Researcher: What is the starting design, and how does it sit on the target?
The target is a bacterial DUF5615 domain-containing protein, or possibly one domain of it: MKLLFDHNLSPRLVERLVDLYPNSNHLYLMGLDQASDQVIWETAKLQDYLIVTKDSDFNELLILKGFPPKIIWIRLGNCTTKAIESLLRDNYEIILTFLQNNVMRIIALS
The binder is this nanobody: QVQLQESGGGLVQAGGSLRLSCAASGSTSNIKFMGWYRQAPGKQREFVAISTSERTYYAGSVKGRFTISRDNAKNTVYLQMNSLEPEDTAVYYCNVYVGGQWYWGQGTQVTVSA

Modelled complex:
């Protein structure tokens, strides 16, 4: 299960979660920090990522284009990278179940 | 474009040791992560160990028995595997992160006999 973190999340999450979410990536590390949402969407689709974001902007694109990719929506507000790491660790089994679901397109975590 | 060359696999008796090596070549400036995954027959590929710029990480099943190390001058990662058990039998894959991309090796077979 591999994650794509948007630019509002720390690139350090790739390293901090490497044991549980191997082969994850971040838009800045990929050189995609200036790419359109459509390019990001297609990249996540082609490379089999789950998008992790704090913004609702990808929710609209999901409605228009469907899935894959699926979206993990972080609803913690202003929070530390450690809080986001803990949230993703604590919810690993729920996210795994979500990934295997053929109907759900987005999961909100708080 | 990065190429990975793995070596050091083979057949060993339980309780024995092996050292795996993986050399990265090509566009290898500033390799951020180098690590090892494995896949046993009929199972999914699983995390073994990874070396990042700051830390090393190990799967719980290998912690204390396996040691990962890097030689950055040679762009090479090693896995020292001690106290091998039959359950460690798998194809071991090298995995590196560089230039915003993950790369995989072809794998090397490790077989641990009782």
């Amino acid at each position: 299960m591999k994650l794509l973190f948007d630019h509002n999340l720390s690139p350090r999450l790739v390293e901090r979660l490497v044991d549980l979410y191997p082969n994850s990536n971040h838009l800045y590390l990929m050189g995609l920090d200036q790419a359109s949402d459509q390019v990001i969407w297609e990249t996540a689709k082609l490379q089999d990522y789950l998008i992790v974001t704090k913004d609702s902007d990808f929710n609209e694109l999901l409605i228009l284009k469907g899935f894959p990719p699926k979206i993990i929506w972080i609803r913690l507000g202003n929070c530390t990278t450690k809080a986001i790491e803990s949230l993703l660790r604590d919810n690993y089994e729920i996210i795994l179940t979500f990934l295997q679901n053929n109907v759900m397109r987005i999961i909100a975590l708080s | 474009q990065v190429q990975l060359q793995e070596s050091g696999g083979g057949l060993v008796q339980a309780g024995g040791s092996l050292r795996l090596s993986c050399a990265a070549s090509g566009s290898t400036s500033n390799i951020k992560f180098m690590g090892w995954y494995r896949q046993a027959p009929g199972k999914q590929r699983e995390f073994v160990a990874i070396s990042t710029s700051e830390r090393t990480y190990y799967a719980g099943s290998v912690k204390g028995r396996f040691t990962i190390s890097r030689d950055n001058a040679k762009n090479t990662v090693y896995l020292q595997m001690n106290s091998l058990e039959p359950e460690d039998t798998a194809v071991y894959y090298c995995n590196v992160y560089v230039g915003g991309q993950w790369y995989w090796g072809q794998g090397t077979q490790v077989t641990v006999s009782a």

Modeller: All structures and binding effects here are computed, not measured. Numbering runs sequentially along each chain, without an antibody scheme. The binder's F33, F47, I50, T52 and Y57 cover a target helix carrying V14, E15, V18 and D19. Its framework residues Y37 and W104, with N95, Y97, G100 and W102 of CDR3, meet the target's loop from P22 to N25, and Y97 also reaches L29.

Researcher: Suppose the binder takes Y97S. Is binding predicted to drop?

Modeller: Yes, it's predicted to drop sharply. The tyrosine hydrogen-bonds to the target's N25 and lies against N25 and L29. Serine keeps a hydroxyl but is probably too short to cover that surface, and no reliable pose emerges.

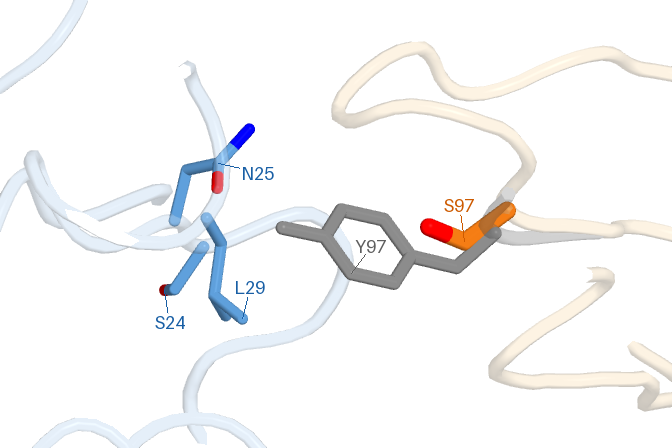
Y97S beside the target's S24, N25 and L29, with the old side chain gray, the new one orange and target residues blue. In every panel, a dashed line is a polar contact in that particular model; only those that persist from model to model count as bonds in the text.

Researcher: Does G100M make the modelled association less stable?

Modeller: No, predicted stability is about the same. The backbone hydrogen bond to the target's N25 survives, and methionine adds contact with its M30. Elsewhere the changes are mixed: the binder's Y37 and F47 engage the target's V18, while T52 loses its hydrogen bond to the target's E15. Glycine stays.

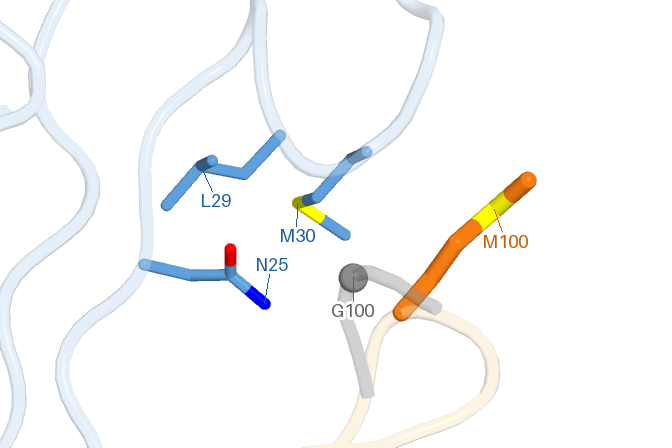
G100M with the target's N25, L29 and M30.

Researcher: How does Y97D stack up against the running best?

Modeller: Far behind it in predicted binding. The tyrosine's contacts with the target's N25 and L29 give way to an uncertain placement. A short, charged aspartate is plausibly a poor partner for a greasy leucine.

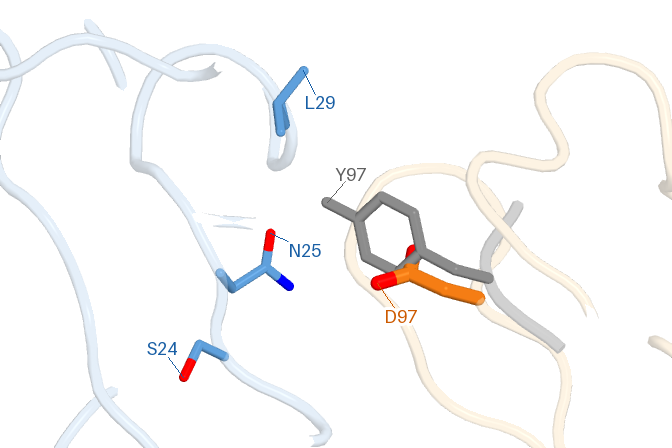
Y97D laid onto the earlier design's pose, with the target's S24, N25 and L29.

Researcher: Compared with the running best, does Y57H improve binding?

Modeller: Yes, predicted binding improves, and this becomes the running best. In CDR2, tyrosine rests against the target's V18 and D19, whereas histidine only grazes its E15. The binder's W104 gains a hydrogen bond to the target's N23 as W102 loses one to that residue's backbone. These contacts don't clearly explain the gain.

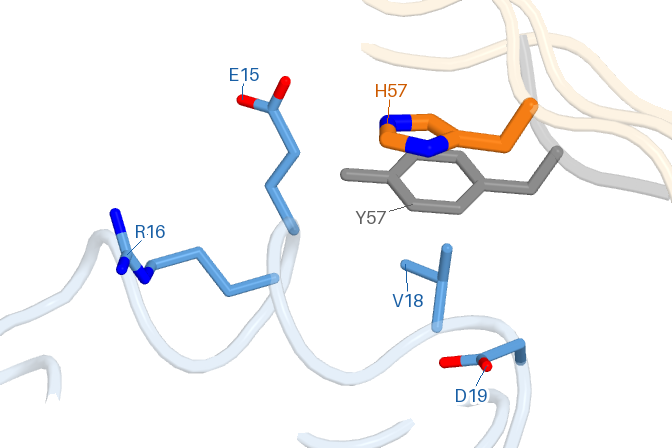
Y57H with the target's E15, R16, V18 and D19.

Researcher: Does F33N help binding, or is it a liability?

Modeller: It's predicted to be a serious liability. This CDR1 phenylalanine lies against the target's E15, and with asparagine the binder finds no dependable pose. A small amide probably cannot replace the ring's broad surface.

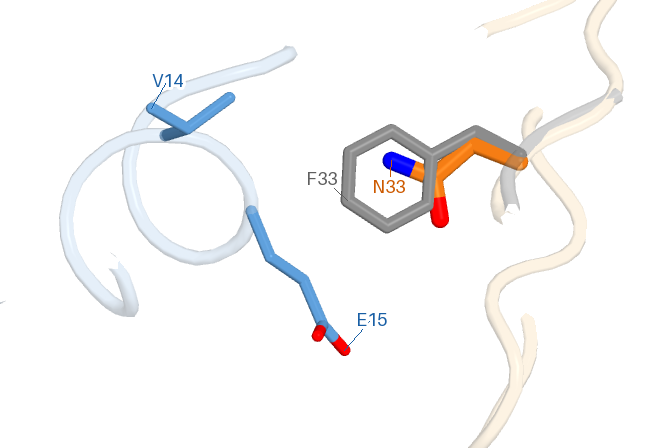
F33N laid onto the earlier design's pose, with the target's V14 and E15.

Researcher: Is E54W better, worse or the same for binding?

Modeller: Better, by prediction, so it joins Y57H in the running best. The CDR2 glutamate sits near the target's E15, negative beside negative. Tryptophan makes no lasting target contact, so the gain probably reflects relief of repulsion more than anything the ring provides.

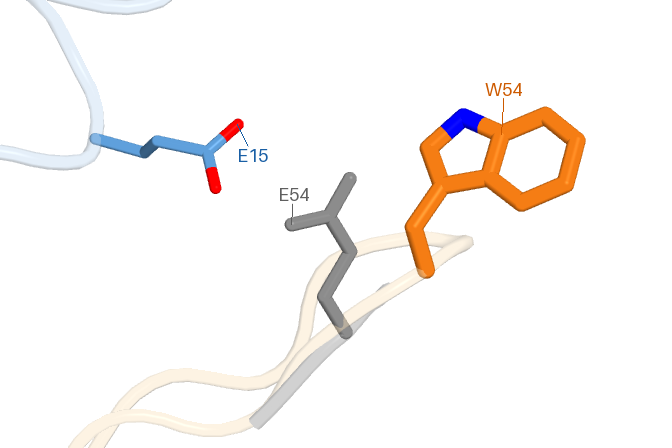
E54W with the target's E15.

Researcher: Assume Y97L is introduced. Is binding predicted to fall?

Modeller: Yes, it's predicted to fall a long way. Leucine cannot make tyrosine's hydrogen bond to the target's N25, and it only brushes N25 and L29. Being hydrophobic seems insufficient without the reach to meet them.

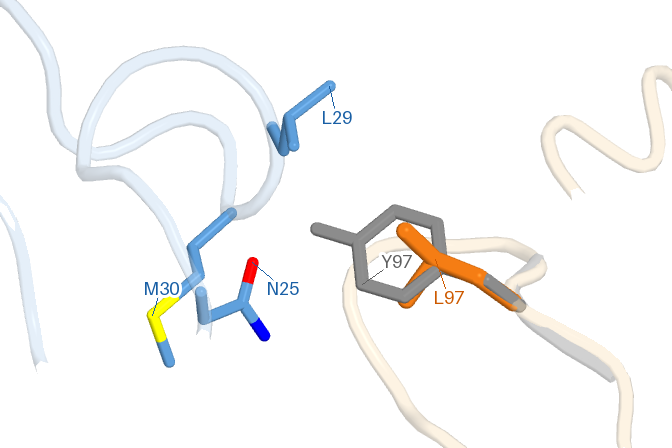
Y97L with the target's N25, L29 and M30.

Researcher: Does Y97I destabilize the association?

Modeller: Yes, the predicted association is much less stable. No trustworthy pose replaces the one in which tyrosine holds the target's N25 and L29. Isoleucine branches close to the backbone and may likewise fall short of them.

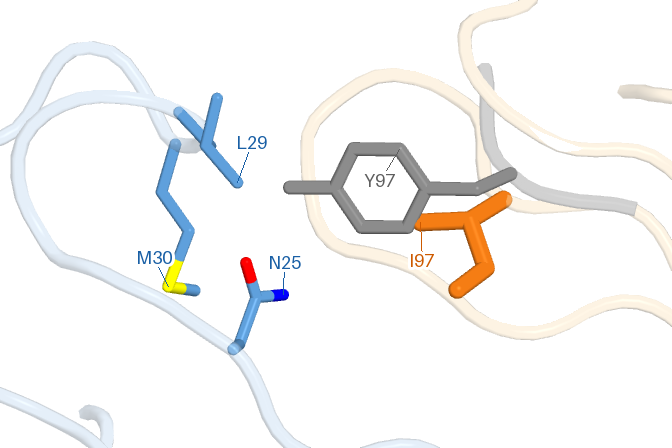
Y97I laid onto the earlier design's pose, with the target's N25, L29 and M30.

Researcher: Where does T52K stand against the running best?

Modeller: Behind it in predicted binding. Lysine keeps this CDR2 position's contact with the target's E15 and adds a salt bridge. However, the binder's H57, which hydrogen-bonds to E15 in the running best, loses that bond. The salt bridge may simply displace an existing partner, while paying to shed water from both charges.

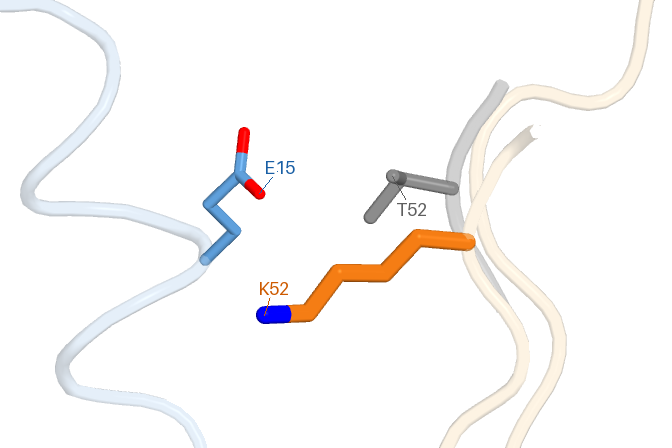
T52K with the target's E15.

Researcher: Does W102Y bind better than the running best?

Modeller: No, predicted binding declines steeply. Like tryptophan, tyrosine contacts the target's N23 and hydrogen-bonds to its S24 backbone. The losses lie elsewhere: the binder's Y37 and F47 let go of the target's V18, and H57 trades its bond to E15 for contact with V18. The larger ring may help seat the whole binder.

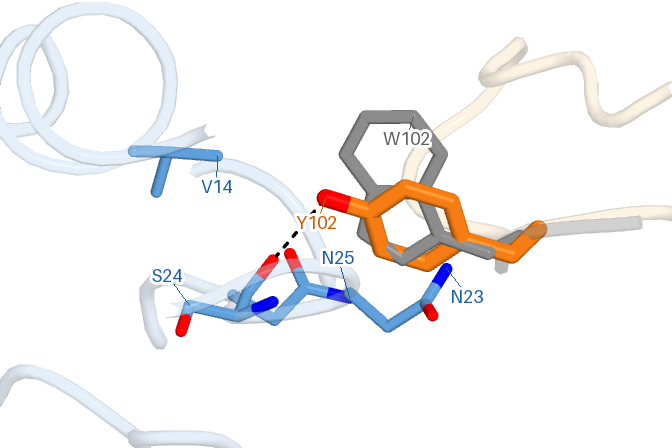
W102Y with the target's V14, N23, S24 and N25.

Researcher: Is G100D an improvement or a liability?

Modeller: A major liability, as predicted. Glycine's backbone hydrogen-bonds to the target's N25, but with aspartate the binder cannot be placed with confidence. A charge may be unwelcome so near the target's hydrophobic L29 and M30.

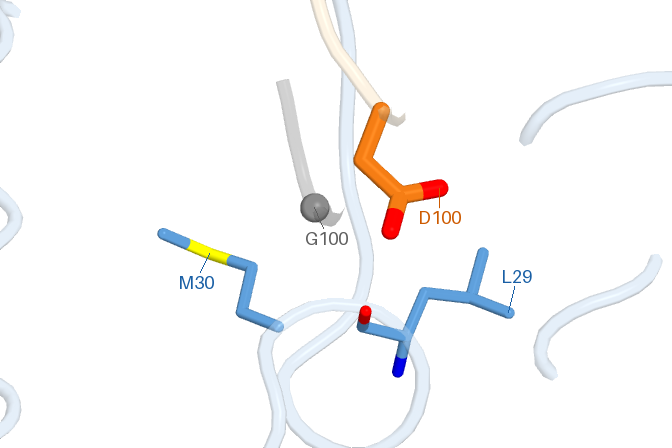
G100D with the target's L29 and M30.

Researcher: Does G100S come out better, worse or the same?

Modeller: Worse in predicted binding. Serine keeps the backbone bond to the target's N25 and touches its M30, but the binder's Y97 loses contact with the target's L29. Since methionine is tolerated in the starting design, polarity looks a likelier problem than size.

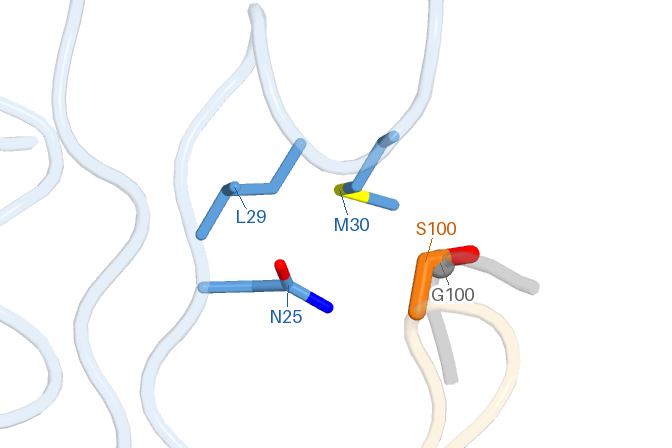
G100S with the target's N25, L29 and M30.

Researcher: With N95H, is binding predicted to drop?

Modeller: No, it's predicted to rise, and N95H is carried forward with Y57H+E54W. Asparagine hydrogen-bonds to the target's N23, whereas histidine bonds to its P22 backbone. The binder's W102 now also lies against the target's V14 and V18. That hydrophobic contact may contribute, though H57 loses its bond to the target's E15 and W104 its packing against N23.

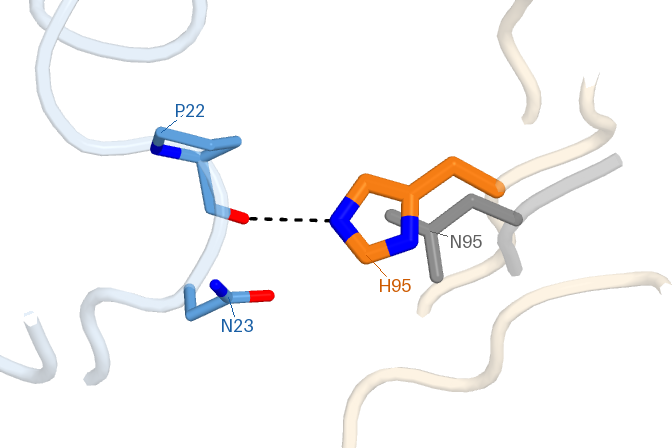
N95H with the target's P22 and N23.

Researcher: Does K32R make the complex less stable?

Modeller: No, computed stability hardly changes, so lysine stays. Either CDR1 side chain rests against the target's L29, presumably through its long hydrocarbon stem. The binder's W102 loses contact with the target's V18 at no evident cost.

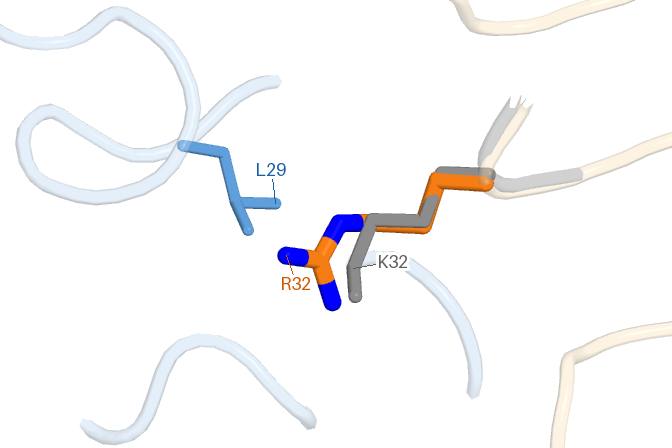
K32R with the target's L29.

Researcher: How does Y97M compare with the running best?

Modeller: Roughly level in predicted binding, and tyrosine is retained. Methionine gives up the contacts with the target's N25 but still meets its L29, while the binder's W102 leaves the target's V14 and V18. This suggests that reaching L29 matters more than the hydrogen bond, although the other substitutions here were made in designs without N95H.

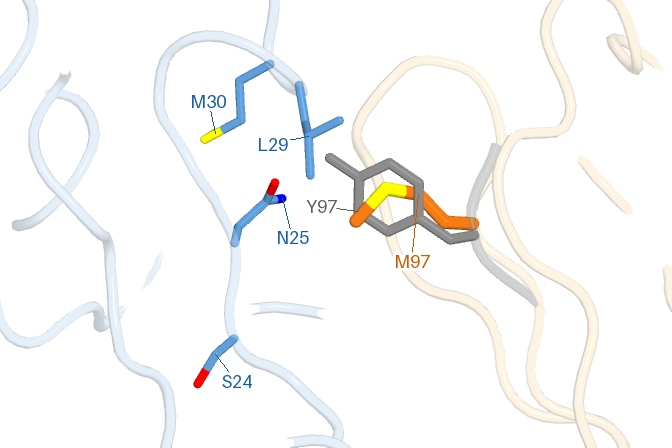
Y97M with the target's S24, N25, L29 and M30.

Researcher: Does F33Y improve on the running best?

Modeller: No, predicted binding is on a par, and phenylalanine stays. Both rings lie against the target's E15, and the added hydroxyl gains no new contact.

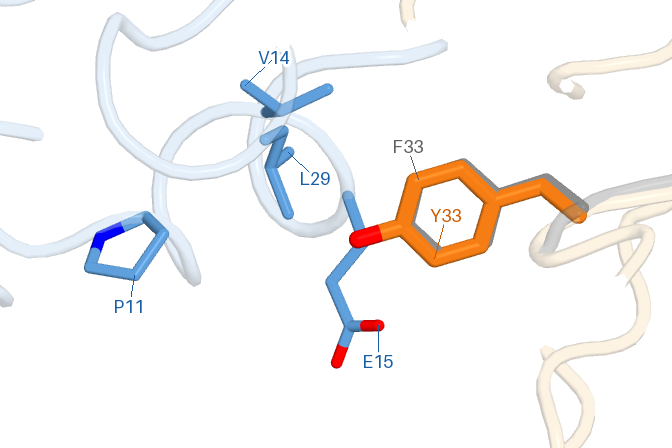
F33Y with the target's P11, V14, E15 and L29.

Researcher: Is F33L a help or a liability?

Modeller: A large predicted liability. Phenylalanine's contact with the target's E15 gives way to an unsettled pose. With asparagine also costly and tyrosine tolerated, the position appears to need a flat aromatic ring, beyond mere hydrophobicity.

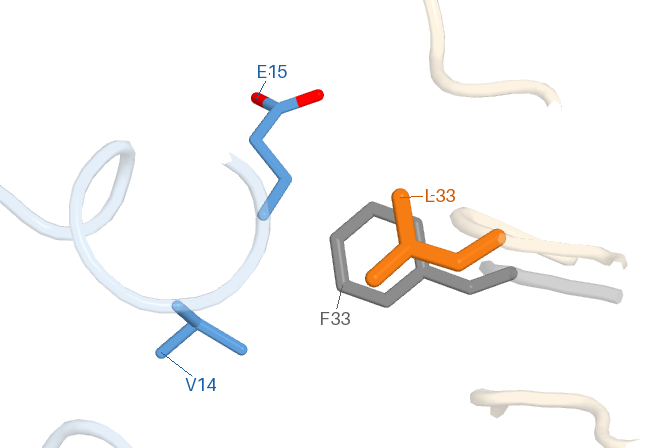
F33L with the target's V14 and E15.

Researcher: Is R55L better, worse or the same as the running best?

Modeller: Worse, the predictions say. This CDR2 arginine sits near the target's similarly charged R12 but forms a salt bridge with its E15. Leucine removes both interactions and only skims E15, so the attraction apparently outweighs the repulsion.

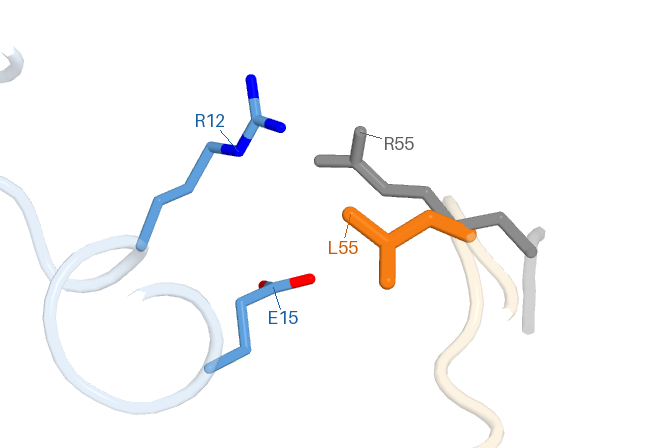
R55L with the target's R12 and E15.

Researcher: Which design is best overall?

Modeller: The one with Y57H+E54W+N95H, which has a confidently modelled interface and is predicted to bind far better than the start.
Its sequence is: QVQLQESGGGLVQAGGSLRLSCAASGSTSNIKFMGWYRQAPGKQREFVAISTSWRTHYAGSVKGRFTISRDNAKNTVYLQMNSLEPEDTAVYYCHVYVGGQWYWGQGTQVTVSA

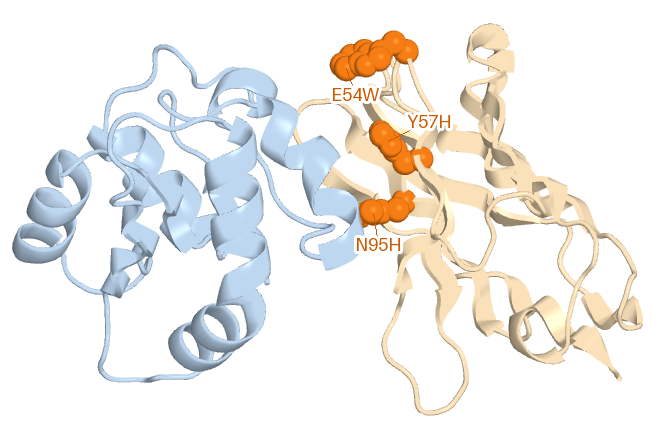
The final complex, with the target pale blue, the binder pale orange and side chains that differ from the start as orange spheres.

Researcher: What does this target want from a binder?

Modeller: Along the target's helix, the predictions favor an aromatic ring at binder position 33 against E15, and hydrophobic cover for V18 from the binder's F47, I50 and W102. Near the target's E15, they favor keeping the binder's R55 salt bridge and replacing glutamate at 54, with threonine over lysine at 52 and histidine over tyrosine at 57.

At the target's loop, they favor histidine at binder position 95, bonding to the P22 backbone, and tryptophan at 102, spanning loop and helix. Position 97 appears to need a side chain that reaches the target's L29, tyrosine or methionine, while 100 takes glycine or methionine with its backbone bonded to the target's N25.

The predictions argue against short or branched side chains at 97, serine or aspartate at 100, non-aromatic residues at 33, tyrosine at 102, and assuming that an extra salt bridge must help.